# Antibody variants against an Exiguobacterium sigma-70 region 2 protein

The target is an RNA polymerase sigma-70 region 2 domain-containing protein from Exiguobacterium, possibly a single domain of it. The site is mostly helical and mixes hydrophobic and charged side chains.

Target sequence: MRTDTELFKQIELKNKQALEALYDRYEKSLYLFLTRMLNDENRVQLTLRQIFQDVWTSPNQYPSIHGYLIKAVKQVRSQREPIH

Starting antibody Fv: VH: QVQLVQSGAEVKKPGSSVKVSCKASGYNFLLYIISWVRQAPGQGLEYLGIIYLFIDDINYNEKFKGRVTITADKSTSTAYMELSSLRSEDTAVYYCAREPGFFMRLRKVQGVWGQGTMVTVSS VL: DVVMTQSPLSLPVTLGQPASISCRSSQSVVSDDGKNSLYWFQQRPGQSPRRLIYKASNRVSGVPDRFSGSGSGTDFTLKISRVEAEDVGVYYCMQSFDNSYTFGQGTKLEIK

Here is the predicted structure of the unmutated complex.
Amino acid sequence: MRTDTELFKQIELKNKQALEALYDRYEKSLYLFLTRMLNDENRVQLTLRQIFQDVWTSPNQYPSIHGYLIKAVKQVRSQREPIH
Amino acid sequence: QVQLVQSGAEVKKPGSSVKVSCKASGYNFLLYIISWVRQAPGQGLEYLGIIYLFIDDINYNEKFKGRVTITADKSTSTAYMELSSLRSEDTAVYYCAREPGFFMRLRKVQGVWGQGTMVTVSS
Amino acid sequence: DVVMTQSPLSLPVTLGQPASISCRSSQSVVSDDGKNSLYWFQQRPGQSPRRLIYKASNRVSGVPDRFSGSGSGTDFTLKISRVEAEDVGVYYCMQSFDNSYTFGQGTKLEIK
């Protein structure tokens, strides 16, 4: 099983399987956390999208998925509705 | 109600192009993928390509790369597929389909398919 | 390119009896996380296809539990425990490994 660091390197090379592997690894824990915080299924799903879209476009911005979660949460708290 | 509504049937000459539209409604367009699949009369299914709206990326079937262009207009929730340099063997029904893509929670959701667009290429 | 080979291509079945459809890929479709990038679709006569099974063995919501998928690596099976009249149609396996998407040739299930 590849490490998170290896997955991020492969995502930098635009390997979609690496993004899927990262998603499969963290989706459940991220979903549970976001559900407790947002209590709105649509907002939870859009926030999950934003996390993984940010990983895909800027895989070097943070060393772990935790940084992307914090960024996404701050954006949700500063906005009335996410932009589609 | 989740819907994908495709543009109408087309009759084309060899060497021309066709652009099929796929208007989505009733769901969050950005959370899913849109795939393009064709089926020649009496034949099986064949993917043309996939647009991953949540990461703004596109995969093409290598067989069609160079002839197929997939785009989307997020403001109108509409996907497009254009096939160029048409040949008689491109005669088929062309479908767009909403699929869940990577996300496991969305993978349990039934796919939604457009009604199909018959493209006939004849000389 | 990953080639998907189905057998049989034609499958006549008596109502209420089990049916089994085989799908073989030319190379492994197992991702790094151990999941099979293998899907099963059903196309009833005159209808658009619909997905039955994702990741080799998971039923899509609303798919009856008489449908089950199994297998790993290169060899996969779709089973219908008790065929009903509404199950008539063509069944396709499909792989999505390495961003390459290909369907098998299809298996036509008929009631004899």
């Amino acid at each position: 099983m590849r490490t998170d660091t290896e997955l991020f390197k492969q995502i930098e090379l635009k390997n979609k399987q690496a993004l899927e592997a990262l998603y499969d690894r963290y989706e459940k824990s991220l979903y549970l956390f976001l559900t407790r915080m947002l209590n709105d299924e649509n907002r939870v799903q859009l926030t999950l999208r934003q996390i993984f879209q940010d990983v895909w476009t800027s895989p070097n911005q943070y060393p772990s998925i935790h940084g992307y979660l914090i960024k996404a949460v701050k954006q949700v708290r500063s906005q009335r509705e996410p932009i589609h | 109600q989740v819907q994908l509504v495709q543009s109408g049937a087309e009759v084309k000459k060899p060497g021309s192009s066709v652009k099929v539209s796929c208007k989505a409604s009733g769901y969050n367009f950005l959370l899913y993928i849109i795939s393009w699949v064709r089926q020649a009369p009496g034949q099986g299914l064949e993917y043309l390509g996939i647009i991953y709206l949540f990461i703004d990326d596109i995969n093409y079937n290598e067989k069609f790369k160079g002839r197929v262009t997939i785009t989307a207009d997020k403001s109108t929730s509409t996907a497009y597929m254009e096939l160029s340099s048409l040949r008689s063997e491109d005669t088929a029904v062309y479908y767009c389909a909403r699929e869940p893509g990577f996300f496991m929670r969305l993978r349990k959701v039934q796919g939604v398919w457009g009604q199909g667009t018959m493209v006939t290429v004849s000389s | 390119d990953v080639v998907m080979t189905q057998s049989p291509l034609s499958l006549p079945v008596t109502l209420g009896q089990p049916a089994s459809i085989s799908c073989r890929s030319s190379q492994s479709v197992v991702s790094d996380d151990g999941k099979n990038s293998l899907y099963w679709f059903q196309q009833r006569p005159g209808q658009s296809p619909r997905r039955l099974i994702y990741k080799a063995s998971n039923r899509v919501s609303g798919v009856p539990d008489r449908f089950s998928g199994s297998g790993s690596g290169t060899d996969f099976t779709l089973k219908i425990s008790r065929v009903e009249a509404e199950d008539v149609g063509v069944y396709y396996c499909m792989q999505s490994f390495d961003n390459s998407y290909t369907f098998g040739q299809g298996t036509k299930l008929e009631i004899k």

All structures and outcomes here come from computation, with nothing measured at the bench. Numbering is sequential along each chain, and antibody residues are marked heavy or light. Each step edits the parent, the best design so far.

## The light CDR1 edge and the heavy loops

Step 1 makes light Lys35→Ala, where the lysine only grazes target Asp24. The edit is expected to make little difference, and the parent stays. Alanine has no lasting contact, but there was probably little to lose.

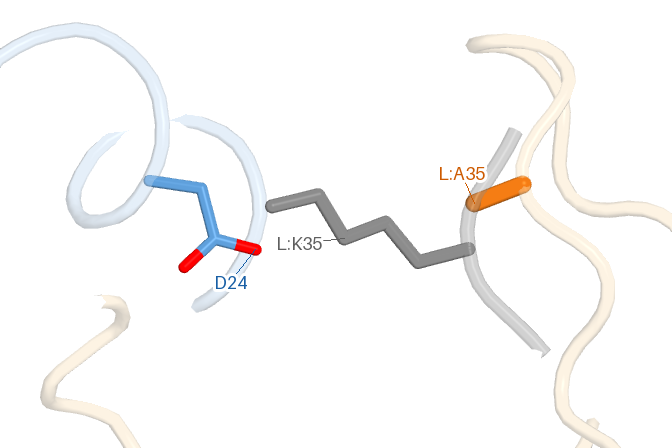
Light Lys35→Ala beside target Asp24, with the old side chain gray, the new one orange and the target blue. Each close-up shows one of several predicted models, with close polar atoms joined by dashes; a bond that most other predictions lack is treated as absent in the text.

Step 2 combines heavy Asp57→Trp/Phe102→Leu/Met104→Arg. The aspartate forms a salt bridge with target Lys16, the phenylalanine rests on target Leu19 and Glu20, and the methionine on target Tyr23. The set is expected to be about neutral and is not kept. In a shifted pose, tryptophan meets target Lys16 and Trp56, leucine adds Tyr23 to that position's contacts, and arginine hydrogen-bonds to the Asp24 backbone. Heavy Leu30 and Leu31 lose contacts, so gains and losses may cancel.

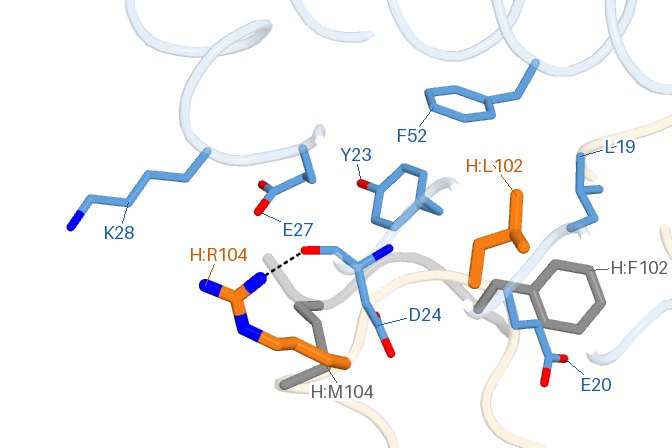
Heavy Phe102→Leu/Met104→Arg near target Leu19, Glu20, Tyr23 and Asp24.

Step 3, heavy Asn28→Thr, replaces a residue that brushes target Asn42 and Leu46. No real change is expected, so asparagine remains. Threonine has no stable partner, suggesting that those light contacts count for little in this parent.

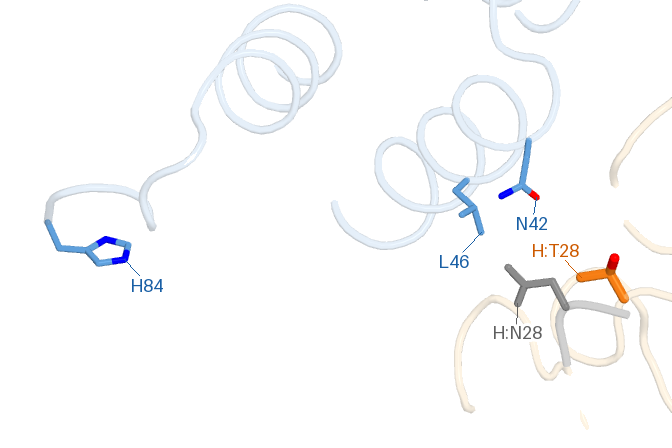
Heavy Asn28→Thr with target Asn42, Leu46 and His84.

## Heavy CDR2 and CDR1, from target Lys16 to Arg49

Step 4 is heavy Tyr52→Asn, removing a ring that lies against target Lys16. This is expected to help, and the variant becomes the parent. Asparagine has no steady contact itself, but heavy Asn28 gains a hydrogen bond to target Asn42, and heavy Asp56 a salt bridge to target Arg49. The smaller residue may let the loops settle more favorably.

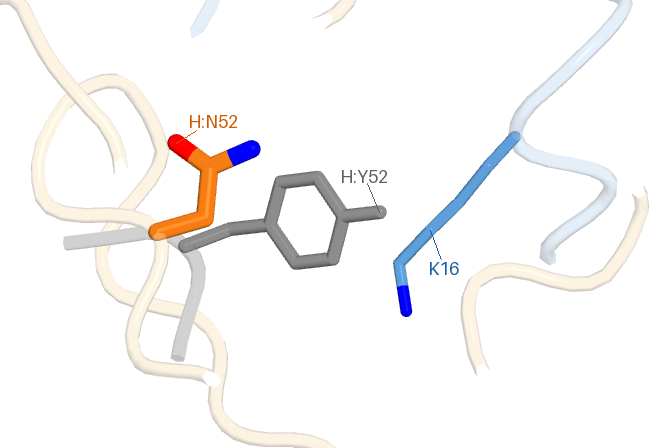
Heavy Tyr52→Asn beside target Lys16.

In step 5, heavy Ile55→Thr alters a side chain nestled against target Leu19 and Trp56. It is expected to hurt badly and is dropped. The antibody can no longer be placed with confidence, so its contacts are unknown. Threonine is plausibly too small and polar for this hydrophobic patch.

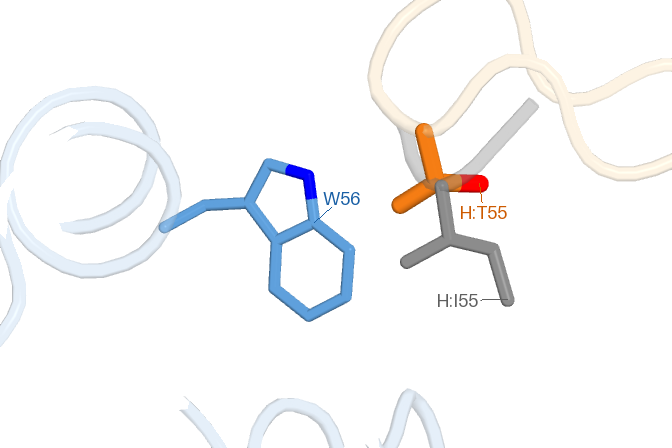
Heavy Ile55→Thr near target Trp56, with the old binder laid onto the new pose.

Step 6 makes heavy Asn59→Gln, lengthening an amide that hydrogen-bonds to target Lys16. Expected to neither help nor hurt, it is set aside. Glutamine only skims the lysine, so that bond seems dispensable.

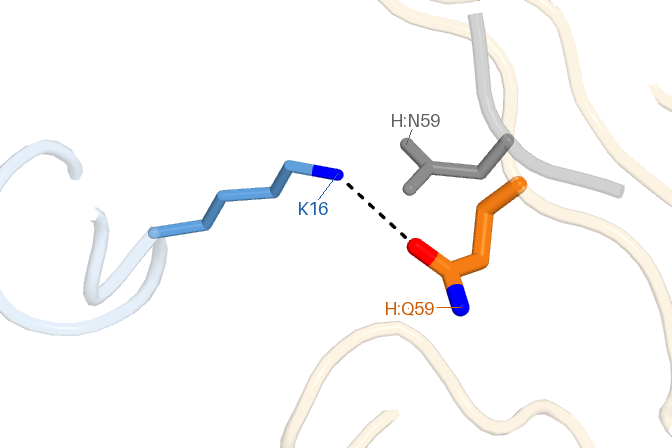
Heavy Asn59→Gln beside target Lys16.

Step 7 is heavy Leu30→Glu. The leucine leans on target Arg49 and hydrogen-bonds to it through the backbone. The edit is expected to hurt, and leucine stays. Glutamate gains a salt bridge to Arg49, but the backbone bonds to that arginine from heavy positions 30 and 53 disappear, as does the heavy Asn28 bond to target Asn42. The charge pair probably cannot repay the disturbed network.

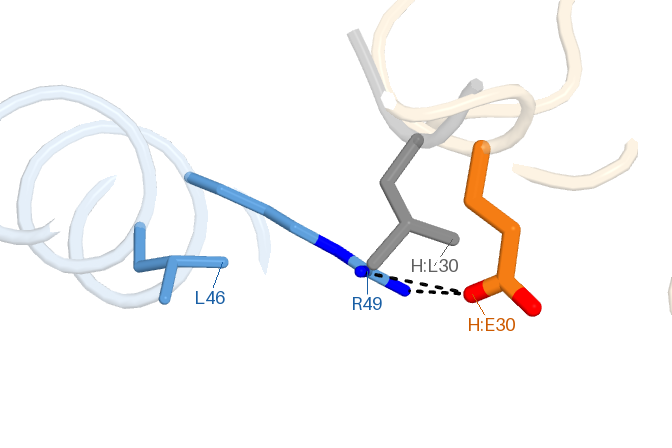
Heavy Leu30→Glu with target Leu46 and Arg49.

## The rim of the interface

Step 8, light Asp98→Thr, changes a CDR3 residue in faint contact with target Gln17. It is expected to help and is carried forward. Threonine makes no persistent contact, so the contacts do not explain the gain.

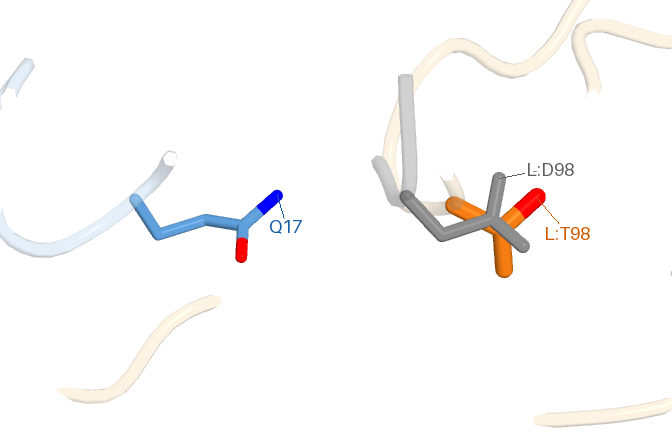
Light Asp98→Thr beside target Gln17.

Step 9 makes heavy Met104→Asn, where methionine now just reaches target Asp24. The expected effect is negligible, and the parent stands. Asparagine only brushes target Tyr23, consistent with a peripheral position.

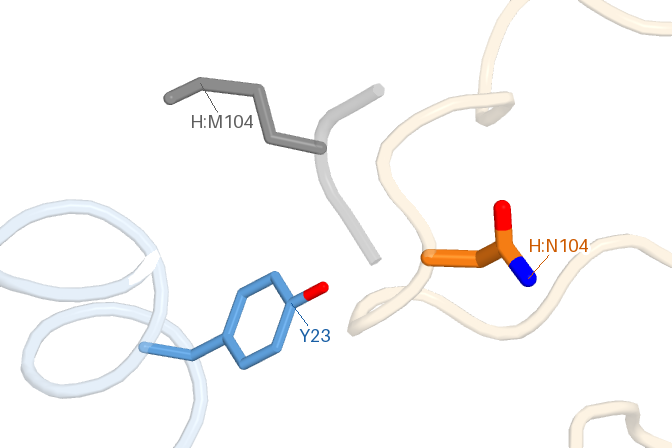
Heavy Met104→Asn near target Tyr23, with the old binder laid onto the new pose.

In step 10, heavy Asn28→Gly removes the side chain now hydrogen-bonded to target Asn42. This is expected to hurt greatly and is discarded. Glycine has no steady contact, heavy Ile55 leaves target Leu19, and light Asp32 loses its packing against target Arg2. Threonine was tolerated before the hydrogen bond formed, so the cost may reflect that bond, glycine's flexibility, or both.

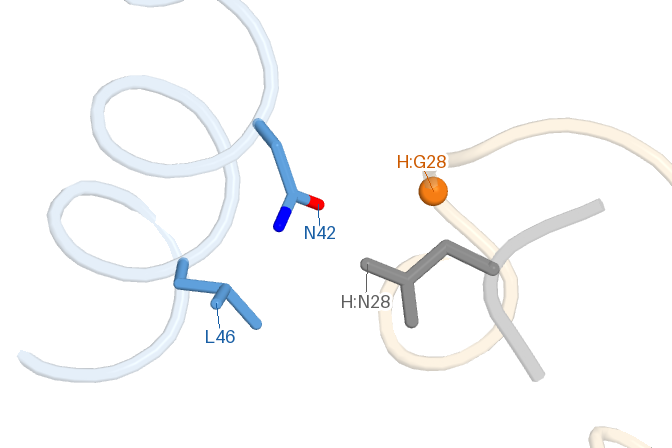
Heavy Asn28→Gly with target Asn42 and Leu46.

Step 11 is light Asp32→Tyr, at a salt bridge with target Arg2. Binding is expected to stay much the same, and aspartate is retained. Tyrosine spreads over target Arg2, Leu7, Gln17, Ala18 and Ala21 and hydrogen-bonds to Gln10 and Asn15. This broader contact may merely offset the lost charge pair.

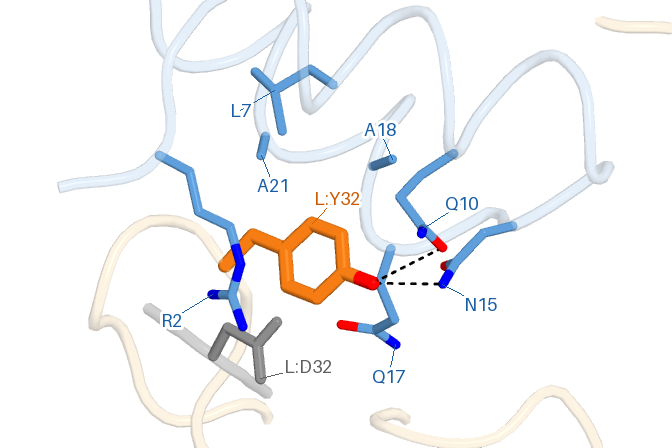
Light Asp32→Tyr among target Arg2, Leu7, Gln10, Asn15 and Gln17.

## Heavy CDR2 and CDR3, around target Trp56 and Tyr23

Step 12, heavy Asp57→Tyr, replaces the acid paired with target Lys16. The swap is expected to hurt and is not adopted. Tyrosine reaches target Trp56, while Lys16 loses the salt bridge and its contacts with heavy Asn59 and light Asn99. Releasing the lysine may be the cost in this parent, since the tryptophan in step 2's neutral set still touched it.

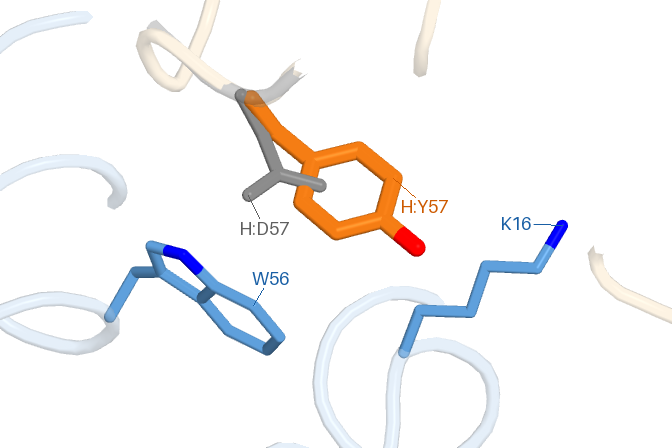
Heavy Asp57→Tyr with target Lys16 and Trp56.

Step 13 combines heavy Ile55→Leu/Phe103→Tyr/Arg107→Tyr. On the target, the isoleucine touches Leu19 and Trp56, the phenylalanine touches Tyr23, and the arginine pairs with Glu20 and Asp24. Together the edits are expected to help, giving a new parent. Leucine keeps both hydrophobic partners, heavy Tyr103 only grazes target Tyr23, and heavy Tyr107 has no stable contact. Light Ser31 gains target Gln17, while heavy Asp57 and Asn59 lose their bonds to target Lys16. These contacts do not explain the gain, and this step alone credits no single edit.

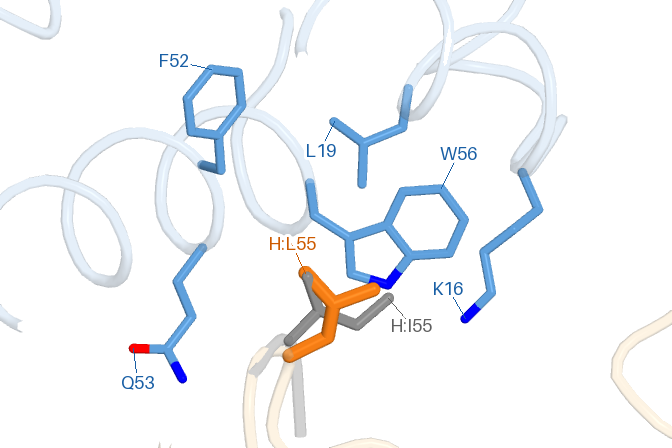
Heavy Ile55→Leu among target Lys16, Leu19, Phe52, Gln53 and Trp56.

Step 14 makes heavy Tyr107→Arg alone, where the tyrosine has no steady partner. The reversal is expected to hurt, so tyrosine stays. Arginine again pairs with target Glu20 and Asp24, the bonds to target Lys16 return, and heavy Arg105 pairs with target Glu27. Tyrosine is favored nonetheless, perhaps because these salt bridges do not repay the cost of stripping water from their charges.

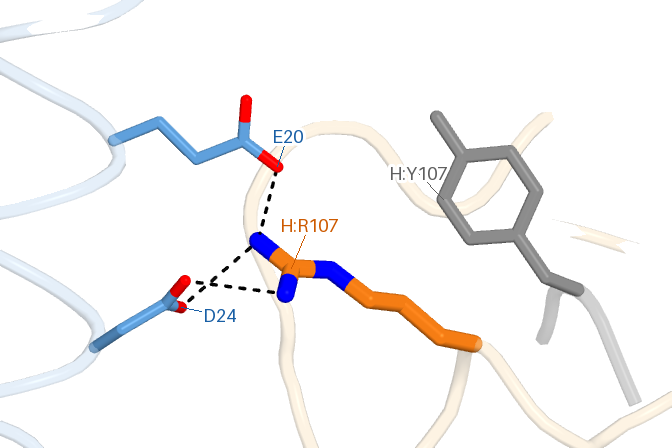
Heavy Tyr107→Arg with target Glu20 and Asp24.

Step 15 is heavy Phe54→Asp/Tyr103→Phe/Tyr107→Arg. Heavy Phe54 lies against target Arg49 and Phe52, with a backbone bond to Gln53, while the two tyrosines make little or no contact. The combination is expected to hurt severely and is rejected. Aspartate scarcely reaches target Arg49 and Gln53, the new phenylalanine meets Tyr23 and Arg49, and arginine pairs with Glu20. Losing the ring at heavy 54 may contribute, but its effect is not isolated.

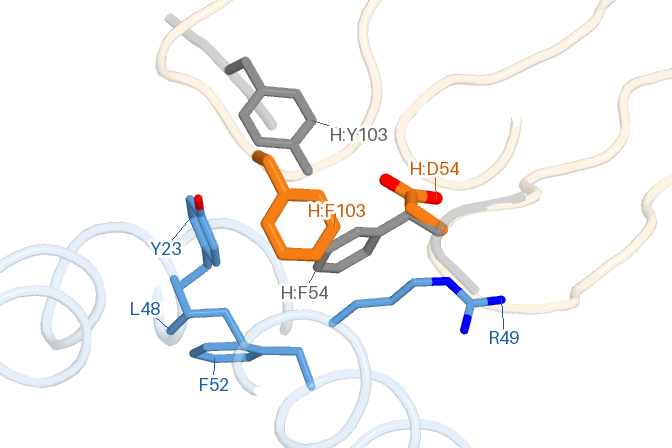
Heavy Phe54→Asp/Tyr103→Phe near target Tyr23, Leu48, Arg49 and Phe52.

Step 16, heavy Tyr103→Phe, takes the hydroxyl off a ring that lightly touches target Tyr23. This is expected to hurt a great deal, and the parent is unchanged. Phenylalanine sits more fully against Tyr23, so direct contacts do not account for the loss. The hydroxyl might suit a partly exposed position or support the loop's shape.

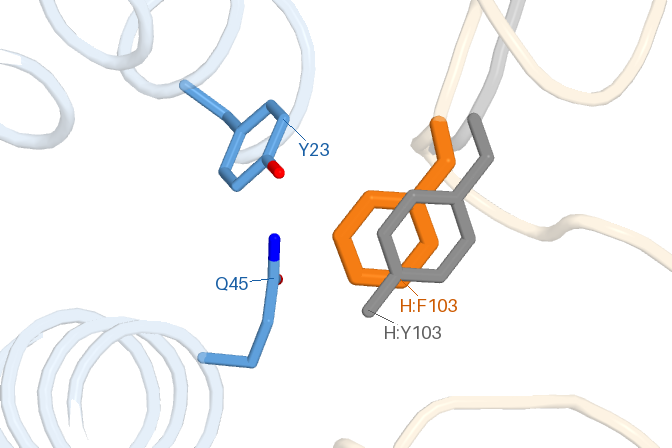
Heavy Tyr103→Phe with target Tyr23 and Gln45.

## The whole interface

The best design is that of step 13, carrying heavy Tyr52→Asn/Ile55→Leu/Phe103→Tyr/Arg107→Tyr and light Asp98→Thr. Together these edits are expected to help greatly relative to the start, and the interface is predicted with confidence.

Its sequence: VH: QVQLVQSGAEVKKPGSSVKVSCKASGYNFLLYIISWVRQAPGQGLEYLGIINLFLDDINYNEKFKGRVTITADKSTSTAYMELSSLRSEDTAVYYCAREPGFYMRLYKVQGVWGQGTMVTVSS VL: DVVMTQSPLSLPVTLGQPASISCRSSQSVVSDDGKNSLYWFQQRPGQSPRRLIYKASNRVSGVPDRFSGSGSGTDFTLKISRVEAEDVGVYYCMQSFTNSYTFGQGTKLEIK

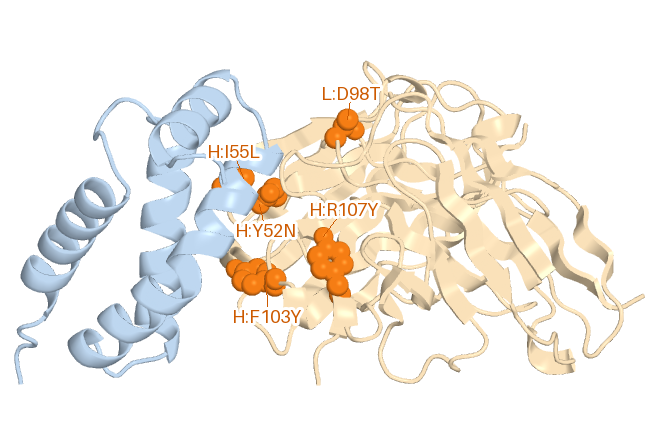
The final complex, with the target pale blue, the binder pale orange and side chains that differ from the start as orange spheres.

The predictions favor a hydrophobic center: leucine or isoleucine at heavy 55 against target Leu19 and Trp56, heavy Phe54 against target Arg49 and Phe52, and heavy Phe102 over target Leu19, Glu20 and Tyr23. Beside it, target Arg49 is held by heavy Leu30, Leu31, Asp56 and the Leu53 backbone, and heavy Asn28 bonds to target Asn42. At the rim, light Asp32 and Lys35 pair with target Arg2 and Asp24, though both tolerate replacement in earlier parents.

The predictions also prefer tyrosine at heavy 103 and 107, asparagine at heavy 52 and threonine at light 98, although these hardly touch the target. They disfavor threonine at heavy 55, glycine at heavy 28, glutamate at heavy 30 and tyrosine at heavy 57. On this surface, extra salt bridges or broader contact do not by themselves improve predicted binding.